# Shaping a minibinder against a SKP1-like protein

Target, a SKP1-like protein from Dioscorea cayennensis subsp. rotundata: MASMDAPEEVKKKKKKKKKKVNLISSDGQRFEVDVDLAEQSPIISTAVQQHDGDDPPTISINVSSEILPKIIDYWETHAQEEPESVRKKNELWDAEFVKMDTPLLAPVIMAANYLEMTELVDITCQRVADLIKGKTIEEMHEILGIENNLTKEEEDELRQQIPWAFQDDVPDEEPNA

Starting binder, 68 residues: SEEVRELRERIVRDYPEFEGFFERVARRLPEERAERIIRLASRLSERARGNLPRLRHSFAAIYFFFLR

Predicted complex (target, then binder):
């Protein structure tokens, strides 16, 4: 009597395998990355989950090939749930990471924002804020590597909109919320 | 977009001092880039959790890089 229905042990679905994702940069370069690393970006995680392909998913992202390696370095460093000793190492690494070539800070901020990587956005924006705190407008441009082509009216508006950036001794911080 | 408008309005309601910031975003940037900046501002606001000094520093960074 032949067994008809092989009740195969079907549903393993325990994704134990190391899956990859192909990220296509905004300038068309292909980066093969572990899915576990790339899913630190909720945008990529959602796109991977919505992709029902059998091959590694291919996902186009609005990040240039100059910037994506920096993001991948960040992903690799923050890959695991951390005991306290690993967390302190990451904090030291983050402090050095944000000392990248200063002209790269703005593109990294925008990439992190696009990828919804909120902690990366926060530490990079804080680095910029630290660099410009208490500086003159000309010094801020020199520090960030940006050409100062502001008119006097634009300088006045900048002073009006972010006055706290120009003070050497920041007034007492407000109490917590 | 409507979502982005709501994000901006929520921030200005909580922190009226940033109204000028968002007016400049709308004036200086094409719509696509303006929306990305508003989403950035929203994420920074959520992460600041009411810490106004931290939010001011973050917005100064955005202003200087993207809005001058």
């Amino acid at each position: 009597m032949a067994s008809m229905d092989a009740p195969e042990e079907v549903k393993k679905k325990k994704k134990k395998k190391k899956k990859k994702v192909n990220l296509i940069s905004s300038d068309g370069q292909r980066f093969e990355v572990d899915v576990d690393l790339a899913e630190q970006s909720p945008i990529i995680s959602t796109a991977v989950q919505q992709h029902d392909g059998d091959d590694p998913p291919t996902i186009s992202i609005n990040v240039s090939s100059e910037i994506l390696p920096k993001i991948i370095d960040y992903w690799e460093t923050h890959a695991q749930e951390e005991p306290e000793s690993v967390r302190k190492k990451n904090e030291l690494w983050d402090a050095e990471f944000v000392k990248m070539d200063t002209p790269l800070l703005a593109p990294v901020i925008m990439a992190a924002n696009y990828l919804e990587m909120t902690e990366l956005v926060d530490i990079t924006c804080q680095r910029v804020a630290d660099l410009i705190k208490g500086k003159t407008i000309e010094e801020m441009h020199e520090i960030l590597g940006i050409e100062n082509n502001l008119t006097k009216e634009e300088e006045d508006e900048l002073r009006q909109q972010i006055p706290w950036a120009f003070q050497d001794d920041v007034p007492d911080e407000e109490p917590n919320a | 977009s409507e979502e982005v408008r709501e994000l901006r309005e929520r921030i200005v309601r909580d922190y009226p001092e940033f109204e000028g910031f968002f007016e400049r975003v709308a004036r200086r940037l094409p719509e696509e880039r303006a929306e990305r900046i508003i989403r950035l501002a929203s994420r920074l606001s959520e992460r600041a959790r009411g810490n106004l000094p931290r939010l001011r520093h973050s917005f100064a960074a955005i202003y200087f890089f993207f809005l001058r």

The site was largely helical. The target presented a hydrophobic face running from A106, I109 and M110 through V121, C125 and V128 to L144, with acidic D122 at its edge and L158, I162 and W164 to one side. Binder helices 3 and 4 covered the face, while helix 2 lay near the target's E157 and W164. All structures and binding effects described here were computed, and none was measured.

In what follows, substitutions always refer to the binder. Each variant was built on, and compared with, the working design, meaning the best one up to that point.

## Helix 4 and its neighbors

In a word, the prediction for R36Q+H57E was "better". On helix 3, Q36 kept the arginine's backbone hydrogen bond to the target's N113 and added packing against M110. On helix 4, H57 had rested on the target's A129, whereas E57 formed a hydrogen bond to Q126 and a salt bridge to K133, despite lying near the like-charged D130. Either substitution could have supplied the gain, and both entered the working design.

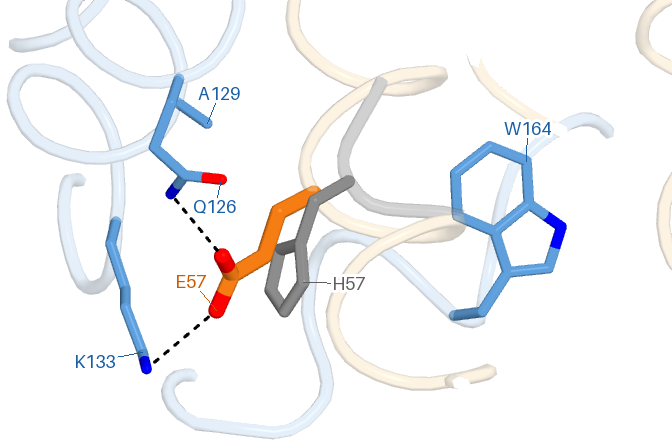
H57E beside Q126, A129 and K133, with the old side chain in gray, the new one in orange and target residues in blue. The close-ups each come from a single predicted structure, whose polar contacts are dashed; a bond that most other predictions lack is treated as absent in the text.

Bearing the F64K substitution, the binder was predicted to bind far less strongly. F64, on helix 4, had sat among the target's M140, L158 and F166. The lysine retained M140 and hydrogen-bonded to the backbone of A165, which probably could not repay the cost of replacing a ring with a charge in such oily surroundings.

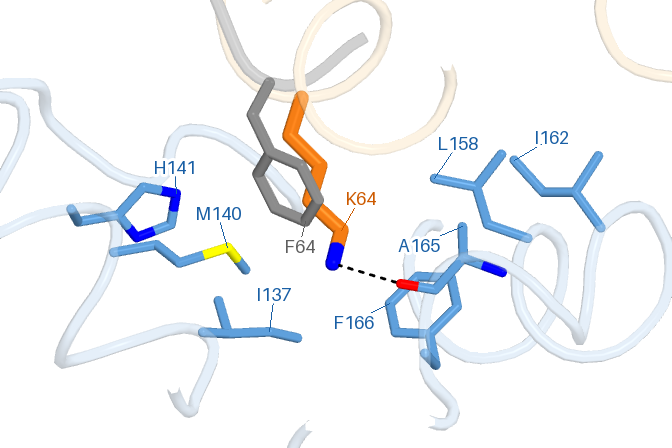
F64K among target residues M140, H141, L158, A165 and F166.

Adding E17H+F18W+R33M was expected to make binding far weaker. E17 and F18, on helix 2, had both leaned on the target's W164, while R33, on helix 3, grazed M110. The variant could not be placed reliably on the target, and no one substitution could be blamed.

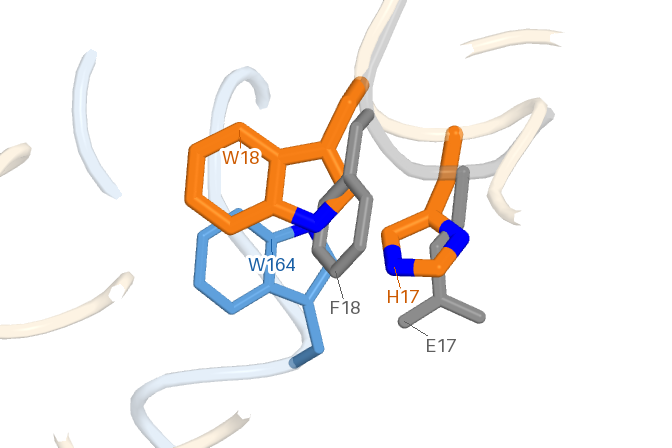
E17H and F18W near the target's W164, with the variant laid onto the earlier pose.

For E23L+A61I, the one-word forecast was "worse". Position 23, on helix 2, had no lasting contact with the target as either residue. On helix 4, I61 met the same target residues as the alanine, V128 and A129. A branched side chain may have crowded this close approach, although its effect was not isolated.

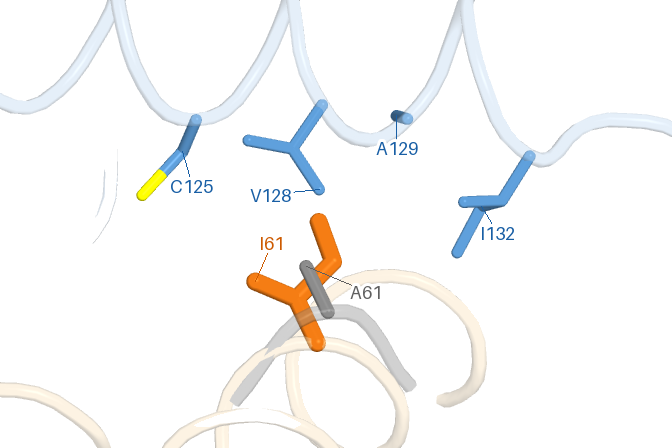
A61I facing target residues C125, V128, A129 and I132.

With F18Y, the modelled binder held the target much less tightly. Tyrosine still packed against the target's W164, but the binder's R24 and R27 lost their salt bridges to E157. The added hydroxyl may have been awkward to accommodate, though the contacts did not clearly account for so large a drop.

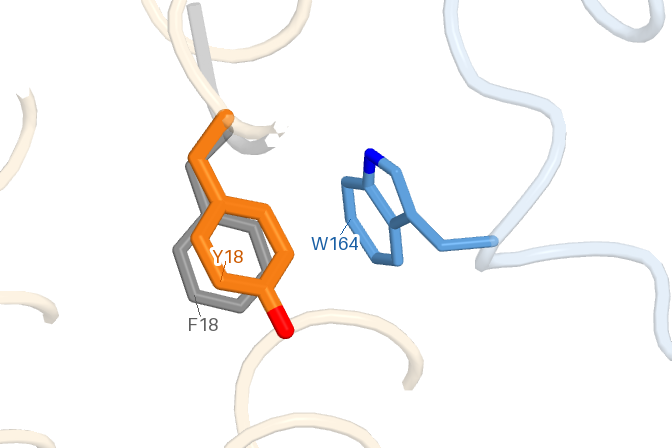
F18Y next to the target's W164.

## The hydrophobic face from A106 to C125

Introducing L44K was predicted to weaken binding sharply. L44, on helix 3, had covered the target's V121 and C125. The lysine instead engaged D122 through a salt bridge and a backbone hydrogen bond, and farther along the helix Q36 and I37 came away from the target's M110. The new charge pair apparently could not replace hydrophobic packing.

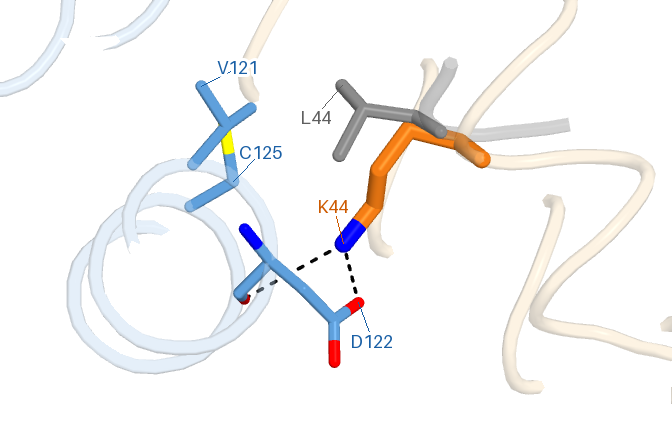
L44K beside target residues V121, D122 and C125.

The computed verdict on F66M was "much worse". F66, near the end of helix 4, had pressed against the target's A106 and M110, but methionine made no persistent contact. The binder's R47 also lost its salt bridge to D122. Hydrophobicity alone seemed insufficient here, where a broad, rigid ring had fitted.

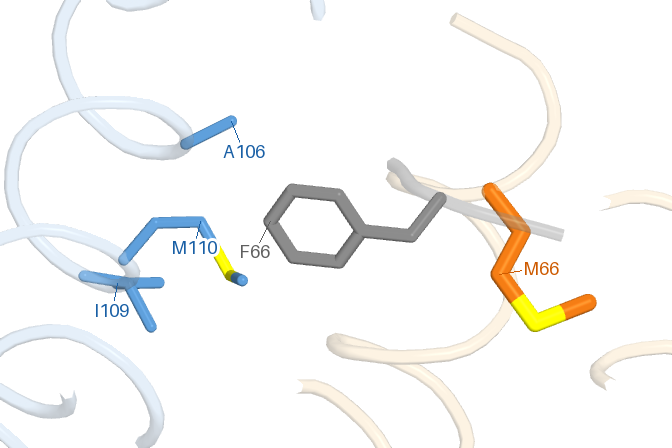
F66M opposite target residues A106, I109 and M110.

Carrying F21L+L40F+F65L, the binder had a far lower predicted affinity. F21, on helix 2, had only brushed the target's Q161. L40, on helix 3, had contacted I109, N113 and V121, and F65, on helix 4, had filled a pocket lined by L105, A106, I109, V128 and L144. No dependable binding arrangement emerged, leaving the individual effects unresolved.

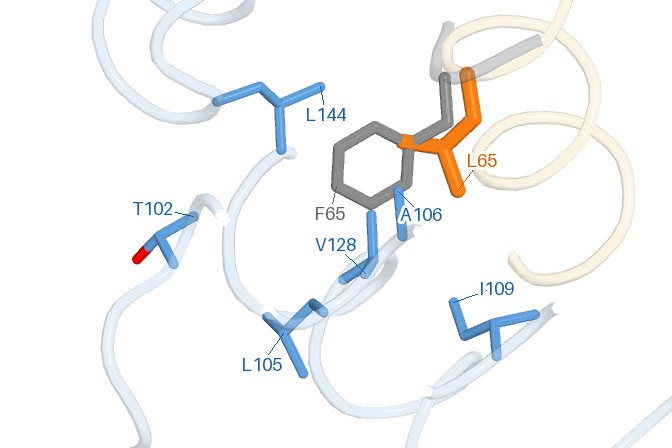
F65L near target residues L105, A106, I109, V128 and L144, with the variant superimposed on the earlier pose.

## Around W164, D122 and the L144 pocket

Adding F59K was expected to loosen binding greatly. F59, on helix 4, had lain against the target's W164, and with lysine the position of the binder became uncertain. As at position 64, exchanging an aromatic ring for a charge probably removed useful nonpolar surface.

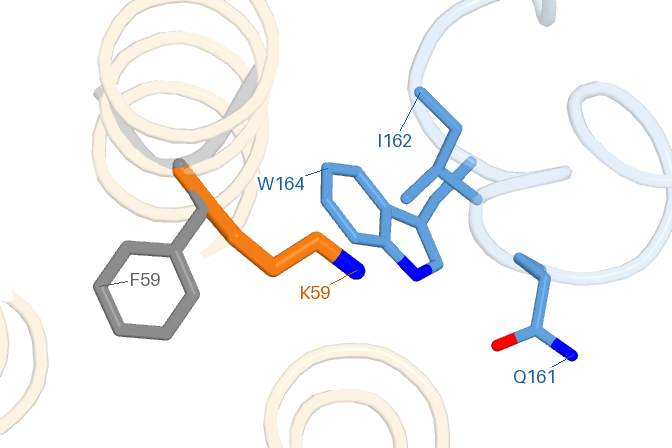
F59K near the target's Q161, I162 and W164, with the variant laid onto the earlier pose.

Summed up briefly, the prediction for R47E+S58V was "far worse". R47, on helix 3, had contacted the target's E119 and formed a salt bridge with D122, while S58, on helix 4, scarcely reached A129. The variant yielded no trustworthy complex. Repulsion between E47 and those acidic residues was plausible, but valine, which is poorly suited to helices, might also have contributed.

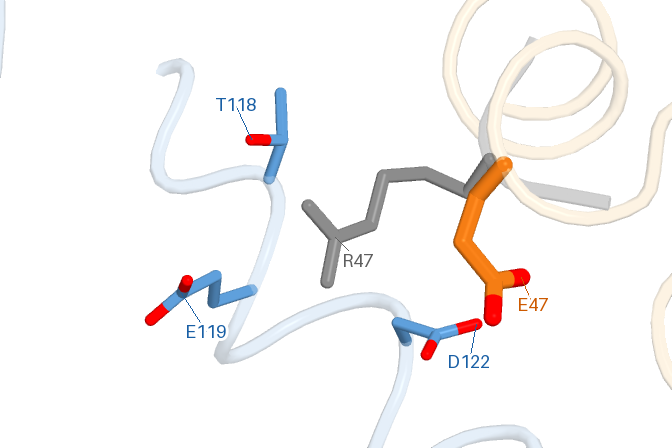
R47E near the target's T118, E119 and D122, with the variant overlaid on the earlier pose.

Bearing F21M alone, the binder was computed to bind far more weakly. F21 had made only a glancing contact with the target's Q161, yet the methionine variant had no reliable placement. The contacts did not explain this. Perhaps the ring supported the binder's own fold.

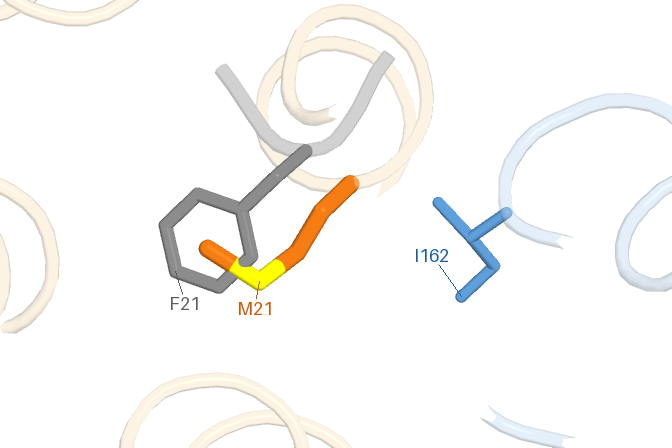
F21M near the target's I162.

Making the L44W+F65W substitutions was predicted to weaken binding severely. L44 had fitted against the target's V121 and C125, and F65 into the pocket between A106, V128 and L144. No convincing complex was obtained. Tryptophan may have been too bulky at either position or both.

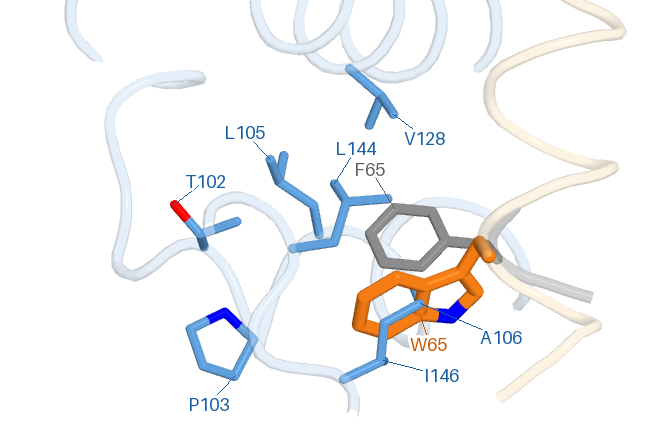
F65W among target residues L105, A106, V128 and L144, with the variant laid onto the earlier pose.

For S58L, the forecast came down to "far better". Where serine had hardly touched the target's A129, leucine packed against C125 and Q126, although the binder's E57 gave up its hydrogen bond to Q126. Leucine favors helices and probably filled unused space beside the patch covered by L44. S58L joined the working design.

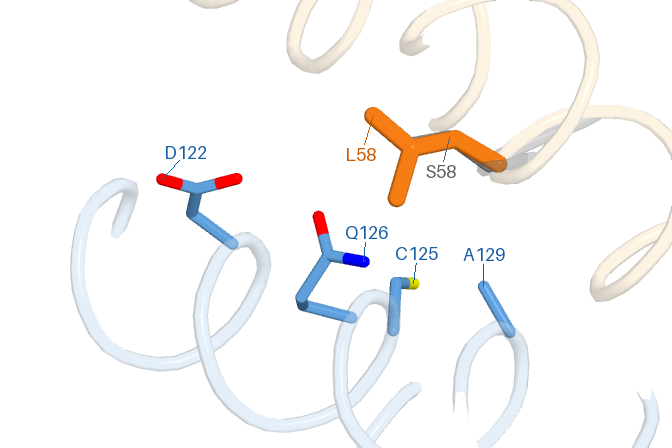
S58L facing target residues D122, C125, Q126 and A129.

## Helix 2 and the C-terminal helix

With E17R+F21M, the binder was predicted to bind much less strongly. E17 had rested on the target's W164 and F21 had skimmed Q161, but the variant's position on the target was unresolved. F21M had already done this alone in the previous working design, so little could be learned about E17R.

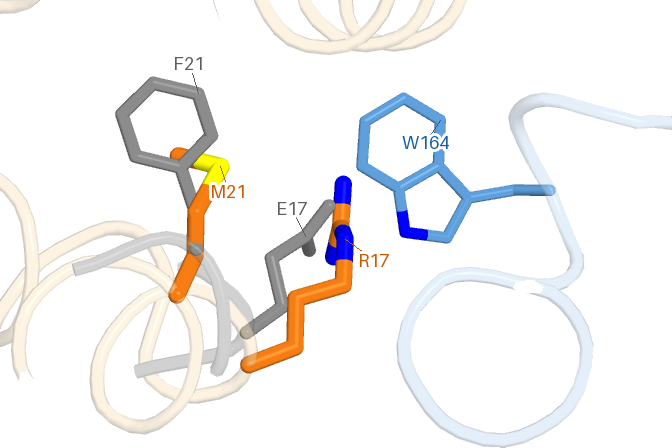
E17R and F21M with the target's W164.

Adding F18Y, now alongside L58, was expected to make binding far weaker. Again the tyrosine stayed against the target's W164 while the binder's R24 lost its salt bridge to E157. The repeat strengthened the case for phenylalanine without revealing the cause.

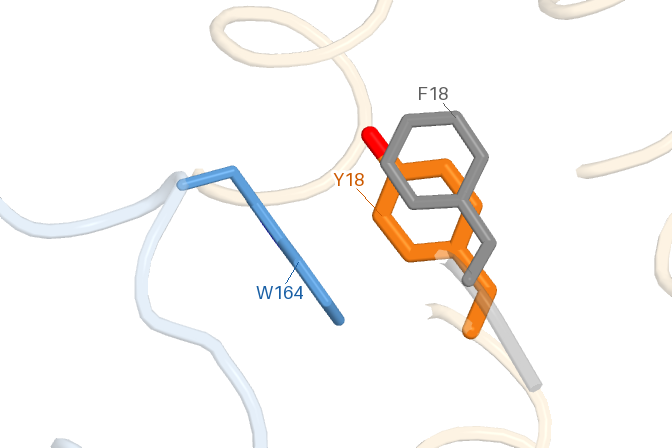
F18Y against the target's W164.

In a word, R27E+R56H+F65L was predicted to be "better". On helix 2, E27 had no steady contact, and neither it nor R24 bridged to the target's E157. On helix 4, H56 stayed against W164 and traded the arginine's backbone hydrogen bond there for a hydrogen bond to Q167. L65 kept the target's A106, V128 and L144 but released L105 and I109. Meanwhile, the binder's E17, F21 and F59 gained contacts with W164.

Closer packing around that tryptophan may have helped, but credit could not be divided, and all three substitutions were carried forward. The result suggested that the E157 salt bridges were dispensable, and that F65L need not have caused the earlier setback with F21L+L40F+F65L.

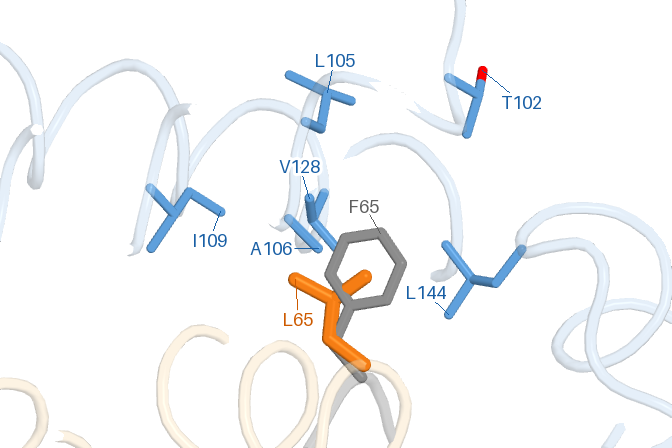
F65L among target residues L105, A106, I109, V128 and L144.

Bearing Y63M+L65Y, the binder was modelled as binding far less strongly. On helix 4, M63 kept the target's I162 and gained A165 but lost L158. Y65 retained the leucine's contacts, added L105 and hydrogen-bonded to the backbone of T102 and A106. Between them, F64 slipped away from the target's H141 and L158. Either substitution might have disturbed the seating of the helix, outweighing the new hydrogen bonds.

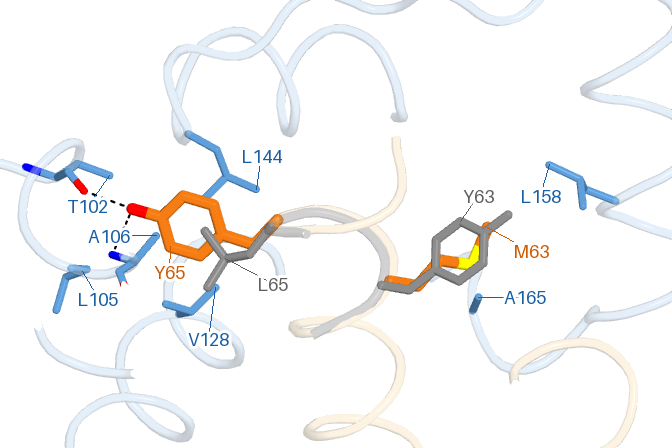
Y63M and L65Y with target residues T102, A106, V128, L144, L158 and A165.

## The interface as a whole

The best design overall carried R27E+R36Q+R56H+H57E+S58L+F65L. It was predicted to bind far better than the starting binder, and its interface was modelled with confidence.

Final binder: SEEVRELRERIVRDYPEFEGFFERVAERLPEERAEQIIRLASRLSERARGNLPRLHELFAAIYFLFLR

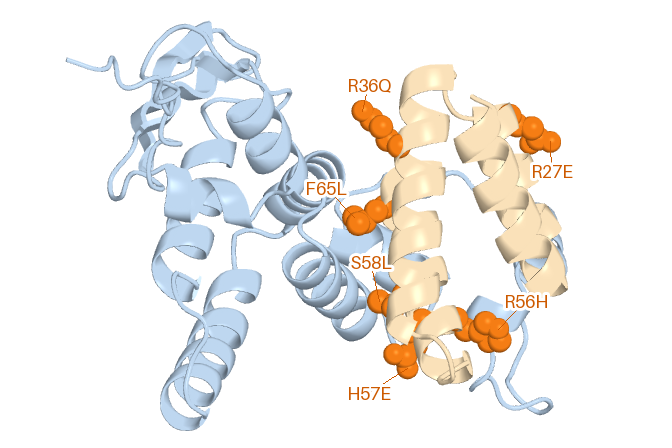
The final complex, with the target in pale blue, the binder in pale orange and side chains that differ from the start as orange spheres.

The predictions favored a well-fitted hydrophobic center. Binder residues L40, L44 and L58 covered the target from I109 to Q126, with leucine at 58 the clearest single gain. Phenylalanine was preferred at 64, against M140, L158 and F166, and at 66, against A106 and M110. Position 65 accepted leucine or phenylalanine. Less certainly, since they were changed only in combinations, position 61 suited a small residue and 63 an aromatic one.

Around the target's W164, the predictions favored keeping the binder's F18, F21 and F59. Polar side chains belonged at the rim, where R47 and R54 paired with the target's D122, E57 with K133, Q36 with N113 and H56 with Q167.

They disfavored lysine at 44, 59 and 64, methionine at 21 and 66, and tyrosine at 18. Combinations placing tryptophan or tyrosine at 65, or glutamate at 47, also fared poorly. Overall, the predictions favored preserving close nonpolar packing over trading it for a new salt bridge or hydrogen bond.